Changing a nanobody against a glutamine amidotransferase-related protein

The target is a glutamine amidotransferase-related protein from Limosilactobacillus fermentum, possibly a single domain of it: MLTLIDYGAGNAHSVQKAFAYLGAKTVLTNDAKQVVSSDGIILTGIGTYQSGMTNLMQRHLIGPIRRAVEQGVPLLGIGLGMELLFDYSTEGGLIPGLGLIKGQVT

The starting binder is a nanobody (VHH) of 113 residues: DVQLQASGGGSVQAGGSLRLSCVASQNLSNFLTMGWYRQVPGSQRERVALIGWDRTLYAGSVEGRFTISRDNAKNSIYLQMNNLKPEDSAVYYCRALNNNKYWGQGTQVTVSS

Structure prediction before any mutation:
Amino acid sequence: MLTLIDYGAGNAHSVQKAFAYLGAKTVLTNDAKQVVSSDGIILTGIGTYQSGMTNLMQRHLIGPIRRAVEQGVPLLGIGLGMELLFDYSTEGGLIPGLGLIKGQVT
Amino acid sequence: DVQLQASGGGSVQAGGSLRLSCVASQNLSNFLTMGWYRQVPGSQRERVALIGWDRTLYAGSVEGRFTISRDNAKNSIYLQMNNLKPEDSAVYYCRALNNNKYWGQGTQVTVSS
């Protein structure tokens, strides 16, 4: 089962419809237990690096996402979600990211 | 709601050292980034040093001389300032960042030649 991360970033419904069109079932959730036990996770979103990382932090999702990837769960980042996978952004100085891909976002 | 208390400023001779402290009223885990900015009269606040979770960023003019650090148990960040120069004289401000920017009151650093 694929998990679409619900962190309040806006475009989750459209992405869920796109996967349904391709015949893939997704569950939209912010439950850390479901994230870690998923067959795959999808991180999407629209907005700033700052707002995206704040939203993940406030929902306590950063640890679970990292833990799932460390355990071998595949992750797909789309749009803002792809940017958040990097170590940090220089937008506004220094904003830490998920640190799953080495590098920075400008 | 978020309070930042900066301290540790003062007067020193060139070549001297100072340590600034900033205590937050909340756990530092509530912020993405904290750091120090400085301002001289008539100029914009300029970035001095930032700390994210495990990464730091320094202005070129202070790299090698200043060190930012964090103590989560004390809800505090610090700026160790070594080999101070008169050009470092300014009001230093602590800042914390999540979706909002929070500023502390300034602390004056004066470096005399």

Positions are counted sequentially along each chain, without an antibody numbering scheme. All structures and binding effects described here are computed, and none has been measured.

The site on the target has a helical part, including Q50, M53, T54, M57 and I62, and a loop part, including D87, Y88 and the stretch from G92 to P96. In the starting model, the binder's L32 in CDR1 and W53 in CDR2 each reach both parts. Binder T33, L50 and R55 face the target loops, while CDR3 runs along target Q50 and T54. Each trial modifies the best design so far and is compared with it.

Trial 1. The changes are F to D at position 31, L to I at position 50 and N to P at position 98. Binder F31 grazes target M57, L50 rests against target G93 and L94, and the backbone of N98 hydrogen-bonds to target Q50. The variant ranks far worse and cannot be placed reliably on the target. Proline restricts the backbone and aspartate replaces a hydrophobic ring with a charge, but their effects cannot be separated here.

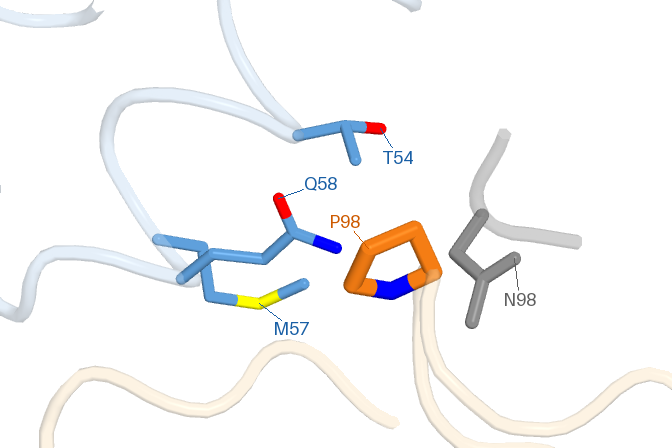
N to P at position 98 is shown near target T54, M57 and Q58, with the old side chain gray, the new one orange and target residues blue. Throughout, dashed lines are the polar contacts of just the one model drawn; the description keeps to bonds found in a majority of the models.

Trial 2. R to M at position 55 replaces a CDR2 residue that touches target D87, Y88 and L94 and forms a salt bridge with D87. Predicted affinity is about unchanged, and the starting design is kept. The methionine lies against target Y88, L94 and P96, so hydrophobic contact may compensate for the lost salt bridge.

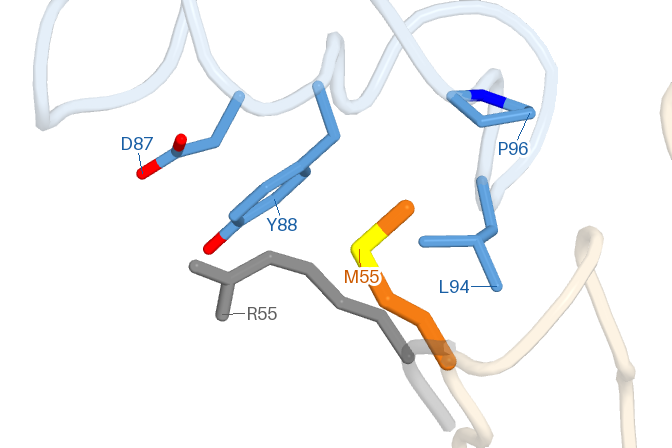
R to M at position 55 is shown with target D87, Y88, L94 and P96.

Trial 3. This trial combines L to I at position 50, R to N at position 55 and N to S at position 98. The original residues meet target G93 and L94, the patch around D87, and Q50, respectively. The combination underperforms in silico. Binder I50 and N55 reach only target L94. Although the backbone of S98 bonds to target Q50 and T54, hydrogen bonds vanish between binder T33 and target L94 and between binder N99 and target T54. Thinner contact overall is a plausible cause.

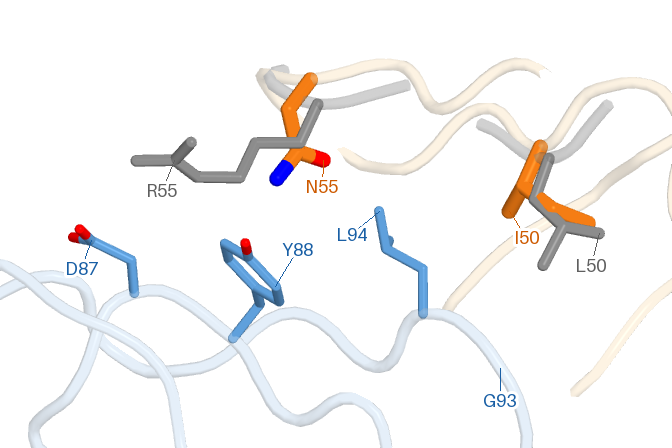
R to N at position 55 and L to I at position 50 are shown with target D87, Y88, G93 and L94.

Trial 4. The change is L to V at position 97, a CDR3 residue that leans on target Q50. Predicted affinity falls sharply, and no dependable complex emerges. Valine is one carbon smaller and may not reach far enough, though that modest contact hardly explains so large an effect.

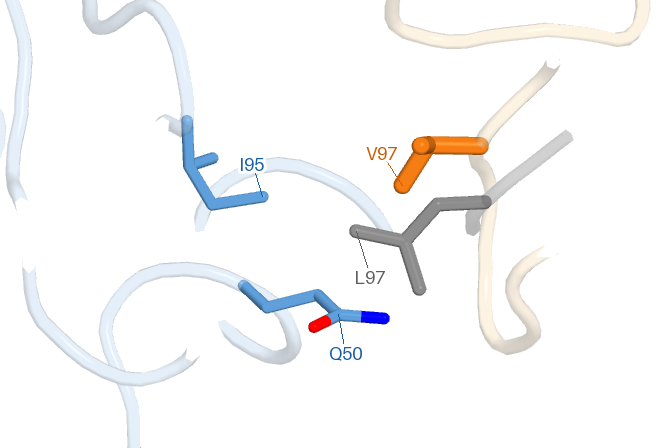
L to V at position 97 is shown with target Q50 and I95.

Trial 5. L to Y at position 32 alters the CDR1 residue nestled among target Q50, M53, T54, M57 and P96. The variant ranks far worse, with its placement on the target uncertain. A rigid ring with a polar tip is probably too much for the space the leucine occupies.

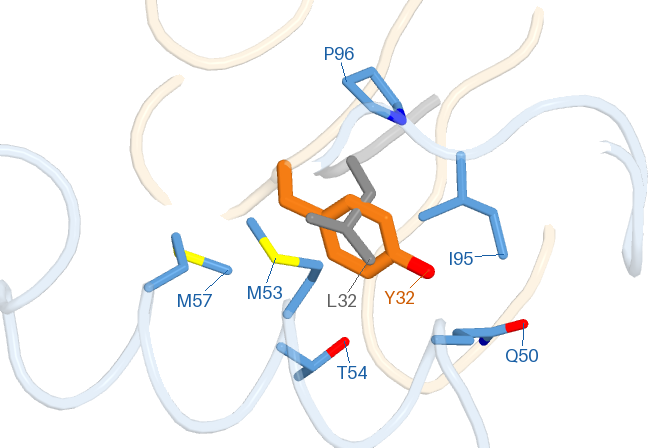
L to Y at position 32 is shown among target Q50, M53, T54, M57, I95 and P96.

Trial 6. The change is F to S at position 31, where the CDR1 phenylalanine only brushes target M57. It is predicted to weaken binding greatly, leaving no trustworthy model of the complex. So faint a contact does not account for this. The ring may instead support the shape of CDR1, which would also fit trial 1.

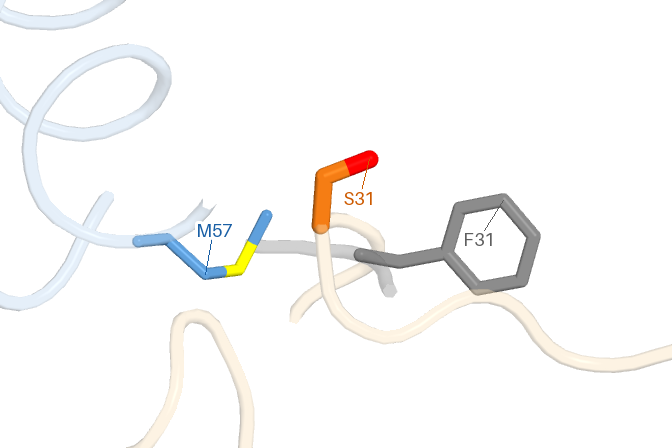
F to S at position 31 is shown beside target M57.

Trial 7. L to I at position 32 swaps the leucine against target Q50, M53, T54, M57 and P96 for its isomer. Predicted affinity falls. Isoleucine keeps target Q50 and M57 and finds I95, but loses M53, T54 and P96, and binder N99 loses its hydrogen bond to target T54. Size and hydrophobicity barely differ, so the position of the branch appears to matter.

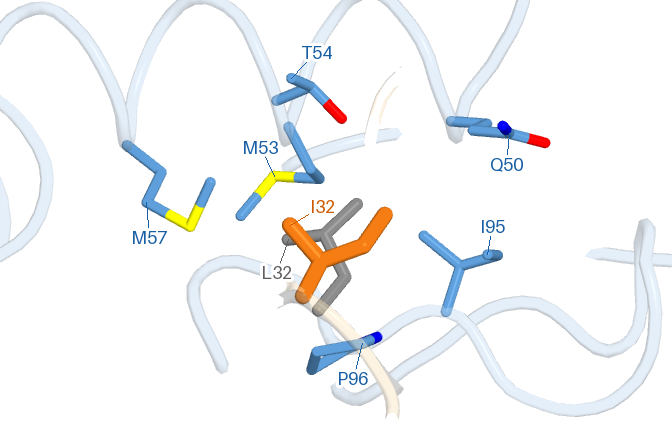
L to I at position 32 is shown among target Q50, M53, T54, M57, I95 and P96.

Trial 8. The change is R to F at position 55, where arginine pairs with target D87 and touches Y88 and L94. The design ranks worse. Phenylalanine meets only target P96, and neighboring contacts rearrange: binder T33 leaves target L94 for P96, losing its hydrogen bond, and binder L50 leaves target G93. A new salt bridge between binder D54 and target R66 apparently does not compensate. Since methionine was tolerated, the shift seems a likelier cause than the missing charge.

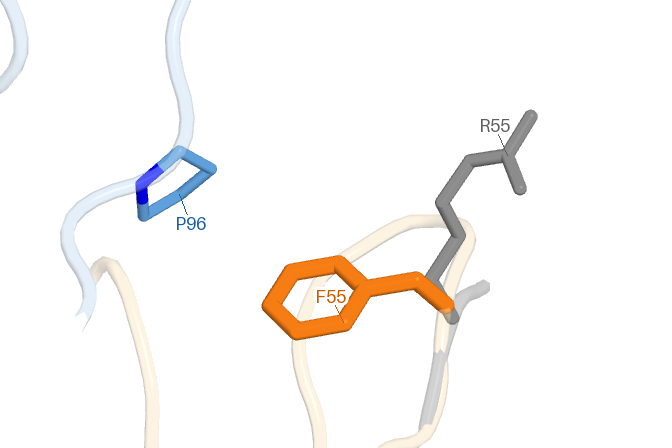
R to F at position 55 is shown near target P96, with the old binder overlaid on the new pose.

Trial 9. G to S at position 52 adds a side chain to a CDR2 residue in faint contact with target L94 and P96. This is predicted to weaken binding. The serine presses on target P96, and the rearrangement of trial 8 recurs at binder T33, L50 and D54, while binder R47 now touches target L94. Even a small side chain here may push the binder out of register with the target loop.

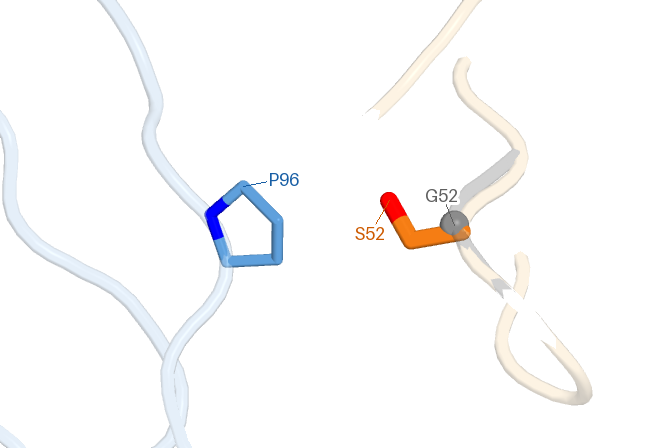
G to S at position 52 is shown near target P96, with the old binder overlaid on the new pose.

Trial 10. The change is S to M at position 29, a CDR1 residue just within reach of target M57. The variant underperforms in silico. Methionine makes no closer contact, while binder W53 loses target M53, R55 packs less against target D87, and N99 loses its hydrogen bond to target T54. The effect looks indirect, and the local contacts do not explain it.

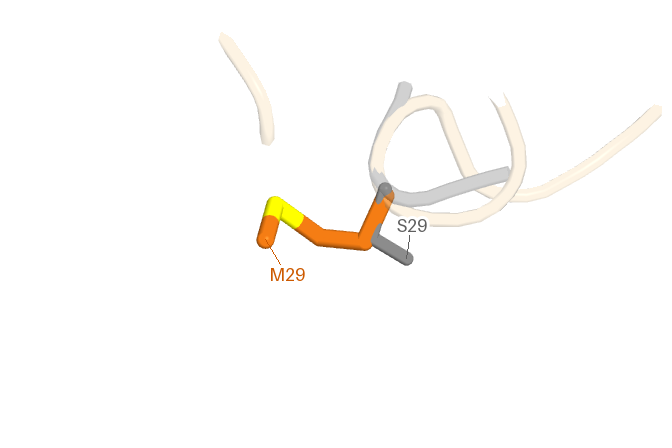
S to M at position 29 is shown, with no target residue near enough to be drawn.

Trial 11. The changes are T to V at position 33, L to A at position 50 and L to I at position 97. Binder T33 touches target L94 and hydrogen-bonds to its backbone, L50 covers target G93 and L94, and L97 meets target Q50. Together they rank worse. Binder V33, which has no hydroxyl, sits against target P96, A50 scarcely reaches L94, and I97 touches Q50 and I95. The salt bridge from binder D54 to target R66 returns, but binder R55 also nears that arginine, a like charge. A looser hold on L94 may contribute, though no change is isolated.

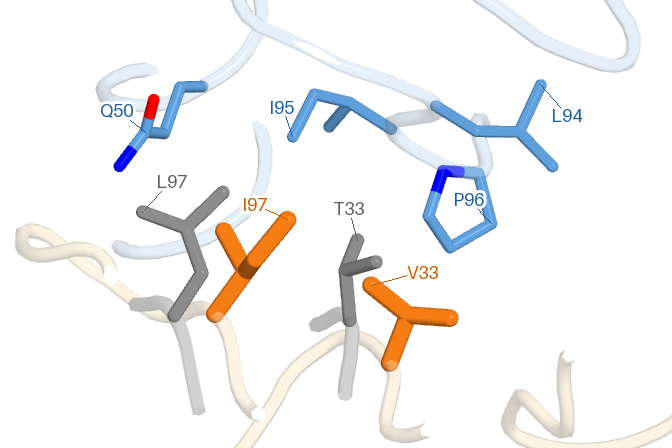
L to I at position 97 and T to V at position 33 are shown with target Q50, L94, I95 and P96.

Trial 12. L to S at position 32 puts a small polar residue where leucine contacts target Q50, M53, T54, M57 and P96. Predicted affinity falls steeply, and the binder has no convincing placement. Serine would presumably leave this largely hydrophobic hollow unfilled.

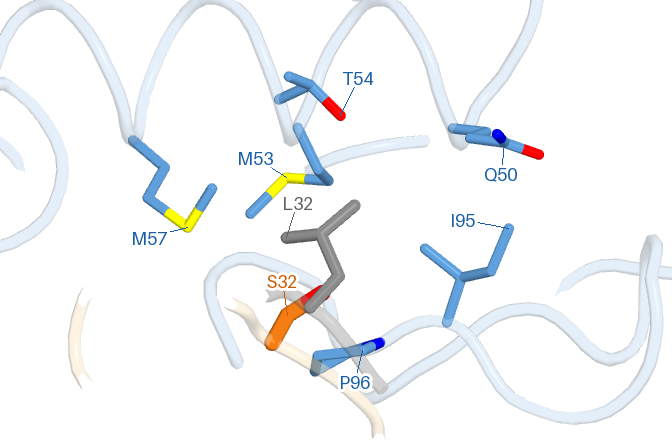
L to S at position 32 is overlaid on the earlier design's pose, among target Q50, M53, T54, M57 and P96.

Trial 13. The change is R to P at position 95, at the base of CDR3, where arginine lightly touches target G92. The design ranks far worse and yields no reliable complex. The light contact explains little. Proline lacks a backbone NH and may distort the strand that leads into CDR3.

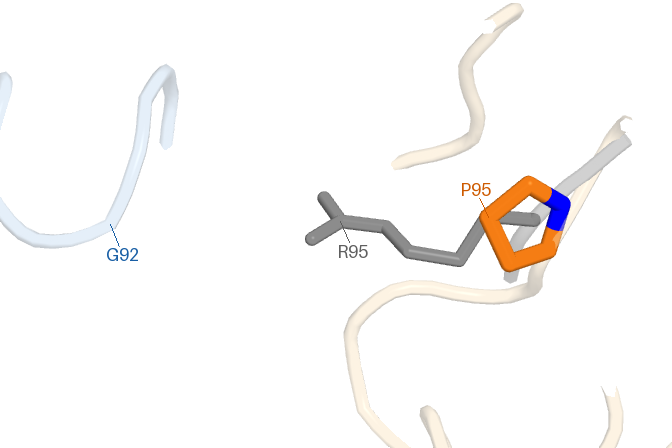
R to P at position 95 is overlaid on the earlier design's pose, near target G92.

Trial 14. L to G at position 32 removes the side chain that spans target Q50, M53, T54, M57 and P96. The variant underperforms by a wide margin in silico, with no credible docked arrangement. Taken with tyrosine, isoleucine and serine, this suggests that the hollow needs both filling and a close match in shape.

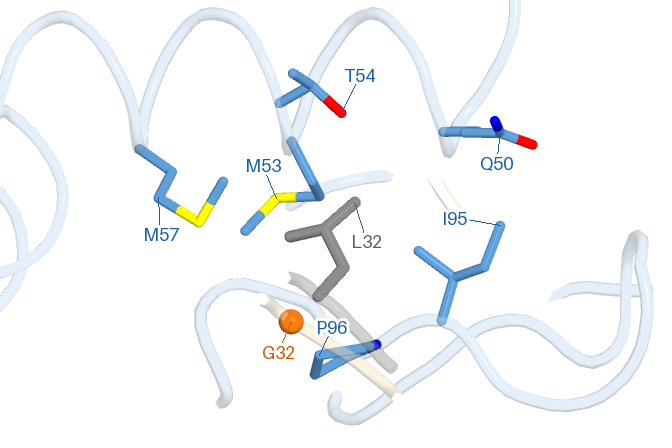
L to G at position 32 is overlaid on the earlier design's pose, among target Q50, M53, T54, M57 and P96.

Trial 15. The change is N to Y at position 99, a CDR3 residue that touches target T54 and hydrogen-bonds to it through the binder backbone. Predicted affinity rises, and this becomes the best design so far. Tyrosine lies along target S51, T54, N55 and Q58, hydrogen-bonds to N55, and bonds to Q50 through its backbone. The backbone of binder N98 takes over the bond to T54. A broad ring with a polar tip seems well suited to this polar helix face.

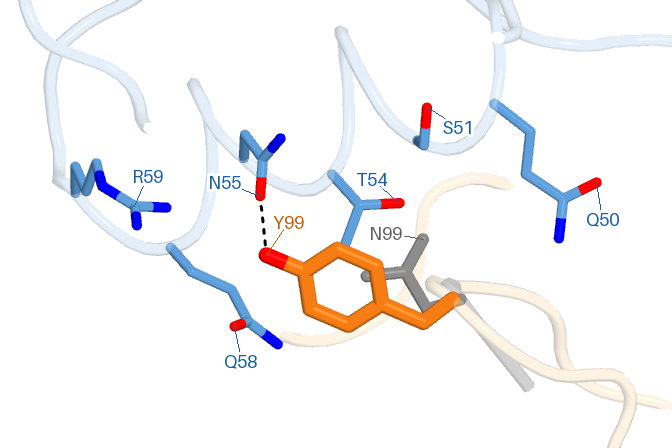
N to Y at position 99 is shown with target Q50, S51, T54, N55, Q58 and R59.

Trial 16. The design carrying Y99 receives M to V at position 34, R to K at position 55 and L to D at position 57. Binder M34 makes no consistent target contact, R55 now touches just target Y88 and L94, and L57 in CDR2 meets target G93. The variant outperforms its parent in silico, and all three changes are carried forward. Binder V34 stays clear of the target, K55 keeps the same partners, and D57 skims target L94. These contacts do not explain the gain, and no single change can be credited.

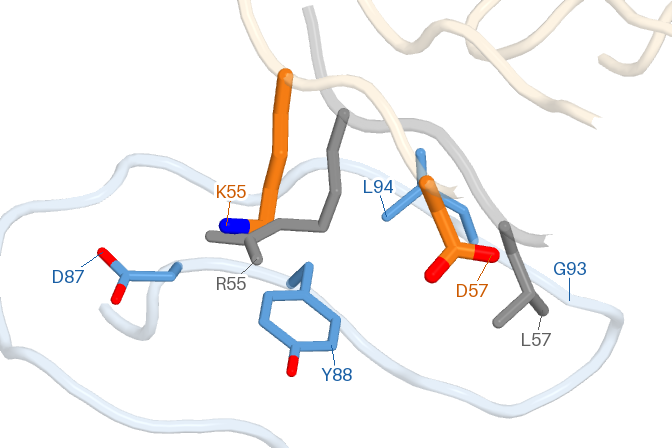
R to K at position 55 and L to D at position 57 are shown with target D87, Y88, G93 and L94.

Trial 17. Y to V at position 99 replaces the ring lying along target T54, N55 and Q58. The design ranks worse, so tyrosine stays. The backbone of the valine bonds to target Q50 and T54, but contact with N55 and Q58 disappears, as does the bond from binder N98 to T54. This supports the inference that tyrosine's reach along the helix is what helps.

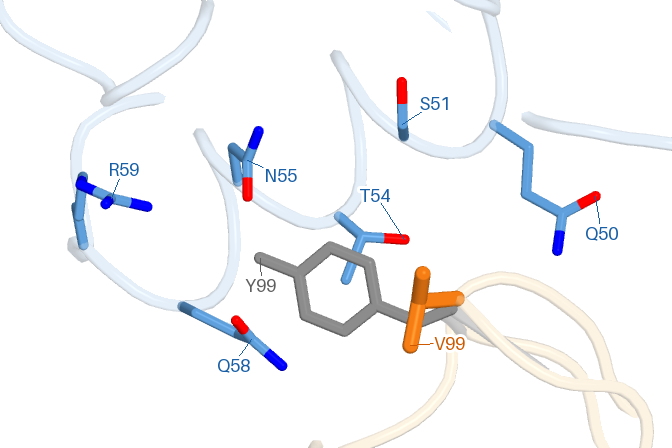
Y to V at position 99 is shown with target Q50, S51, T54, N55, Q58 and R59.

Trial 18. The change is K to Y at position 55, where lysine rests against target Y88 and L94. It is predicted to strengthen binding and gives the new best design so far. Tyrosine contacts target D87, Y88, L94 and P96, and hydrogen-bonds to both the side chain and the backbone of D87. It appears to unite methionine's hydrophobic contact with a polar link like the one arginine first offered. Phenylalanine's poorer showing points to the hydroxyl, although that trial used a different parent.

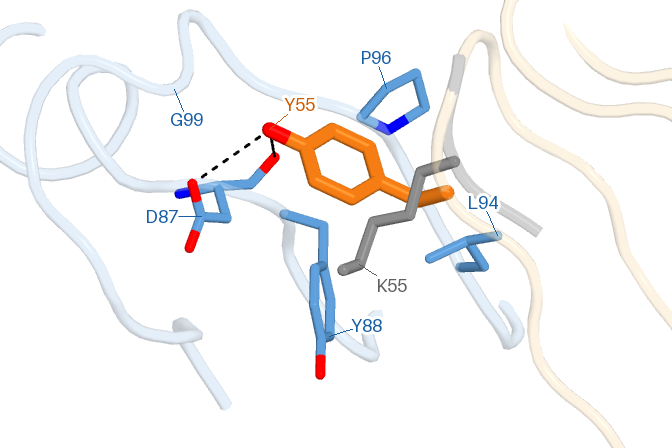
K to Y at position 55 is shown with target D87, Y88, L94, P96 and G99.

Trial 19. The changes are L to Q at position 32, G to K at position 52 and Y to F at position 55. Binder L32 fills the hollow by target M53 and M57, G52 sits close to target L94 and P96, and Y55 bonds to target D87. Predicted affinity falls drastically, and the complex cannot be modelled with assurance. Glutamine brings polarity to the hollow, lysine adds bulk where even serine was unfavorable, and phenylalanine lacks the hydroxyl. Any or all could be responsible.

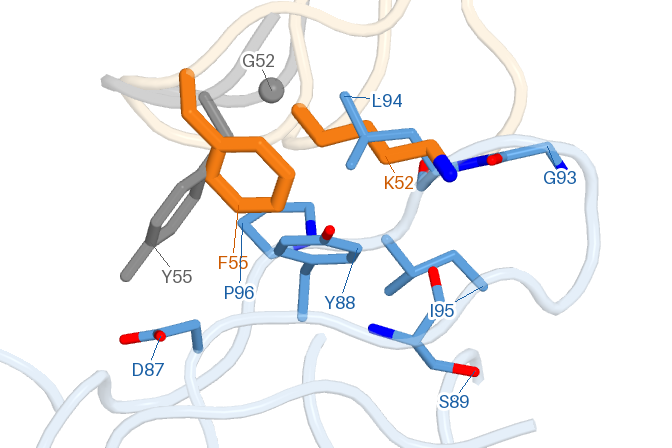
Y to F at position 55 and G to K at position 52 are overlaid on the earlier design's pose, near target D87, Y88, L94 and P96.

The best design overall comes from trial 18. It differs from the start by M to V at position 34, R to Y at position 55, L to D at position 57 and N to Y at position 99. It ranks far better than the starting design, and its interface is predicted with confidence.

Its sequence is: DVQLQASGGGSVQAGGSLRLSCVASQNLSNFLTVGWYRQVPGSQRERVALIGWDYTDYAGSVEGRFTISRDNAKNSIYLQMNNLKPEDSAVYYCRALNYNKYWGQGTQVTVSS

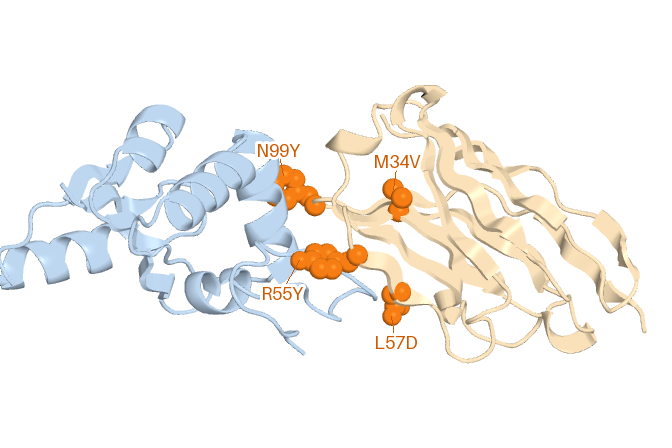
The final complex is shown with the target pale blue, the binder pale orange and the side chains that differ from the start as orange spheres.

For this target, the predictions favor a closely fitted hydrophobic center with polar aromatic residues on either side. At the center, binder position 32 calls for leucine among target Q50, M53, T54, M57 and P96. Binder W53 sits nearby against target M53, I62 and P96, though it was never varied. On one side, tyrosine at binder position 99 covers the helix and bonds to target N55. On the other, tyrosine at position 55 covers the loops and bonds to target D87.

The favored designs also keep binder T33 and L50 against target L94, glycine at position 52, L97 against target Q50, and the CDR3 backbone bonds to target Q50 and T54. Binder V34 and D57 belong to the best design, but their individual value is unknown.

The predictions argue against resizing or reshaping L32, shortening position 97 or 99 to valine, adding bulk at position 29 or 52, and placing phenylalanine at position 55 or proline at position 95. They also favor keeping F31, a reminder that a residue with little target contact can still matter to the modelled complex.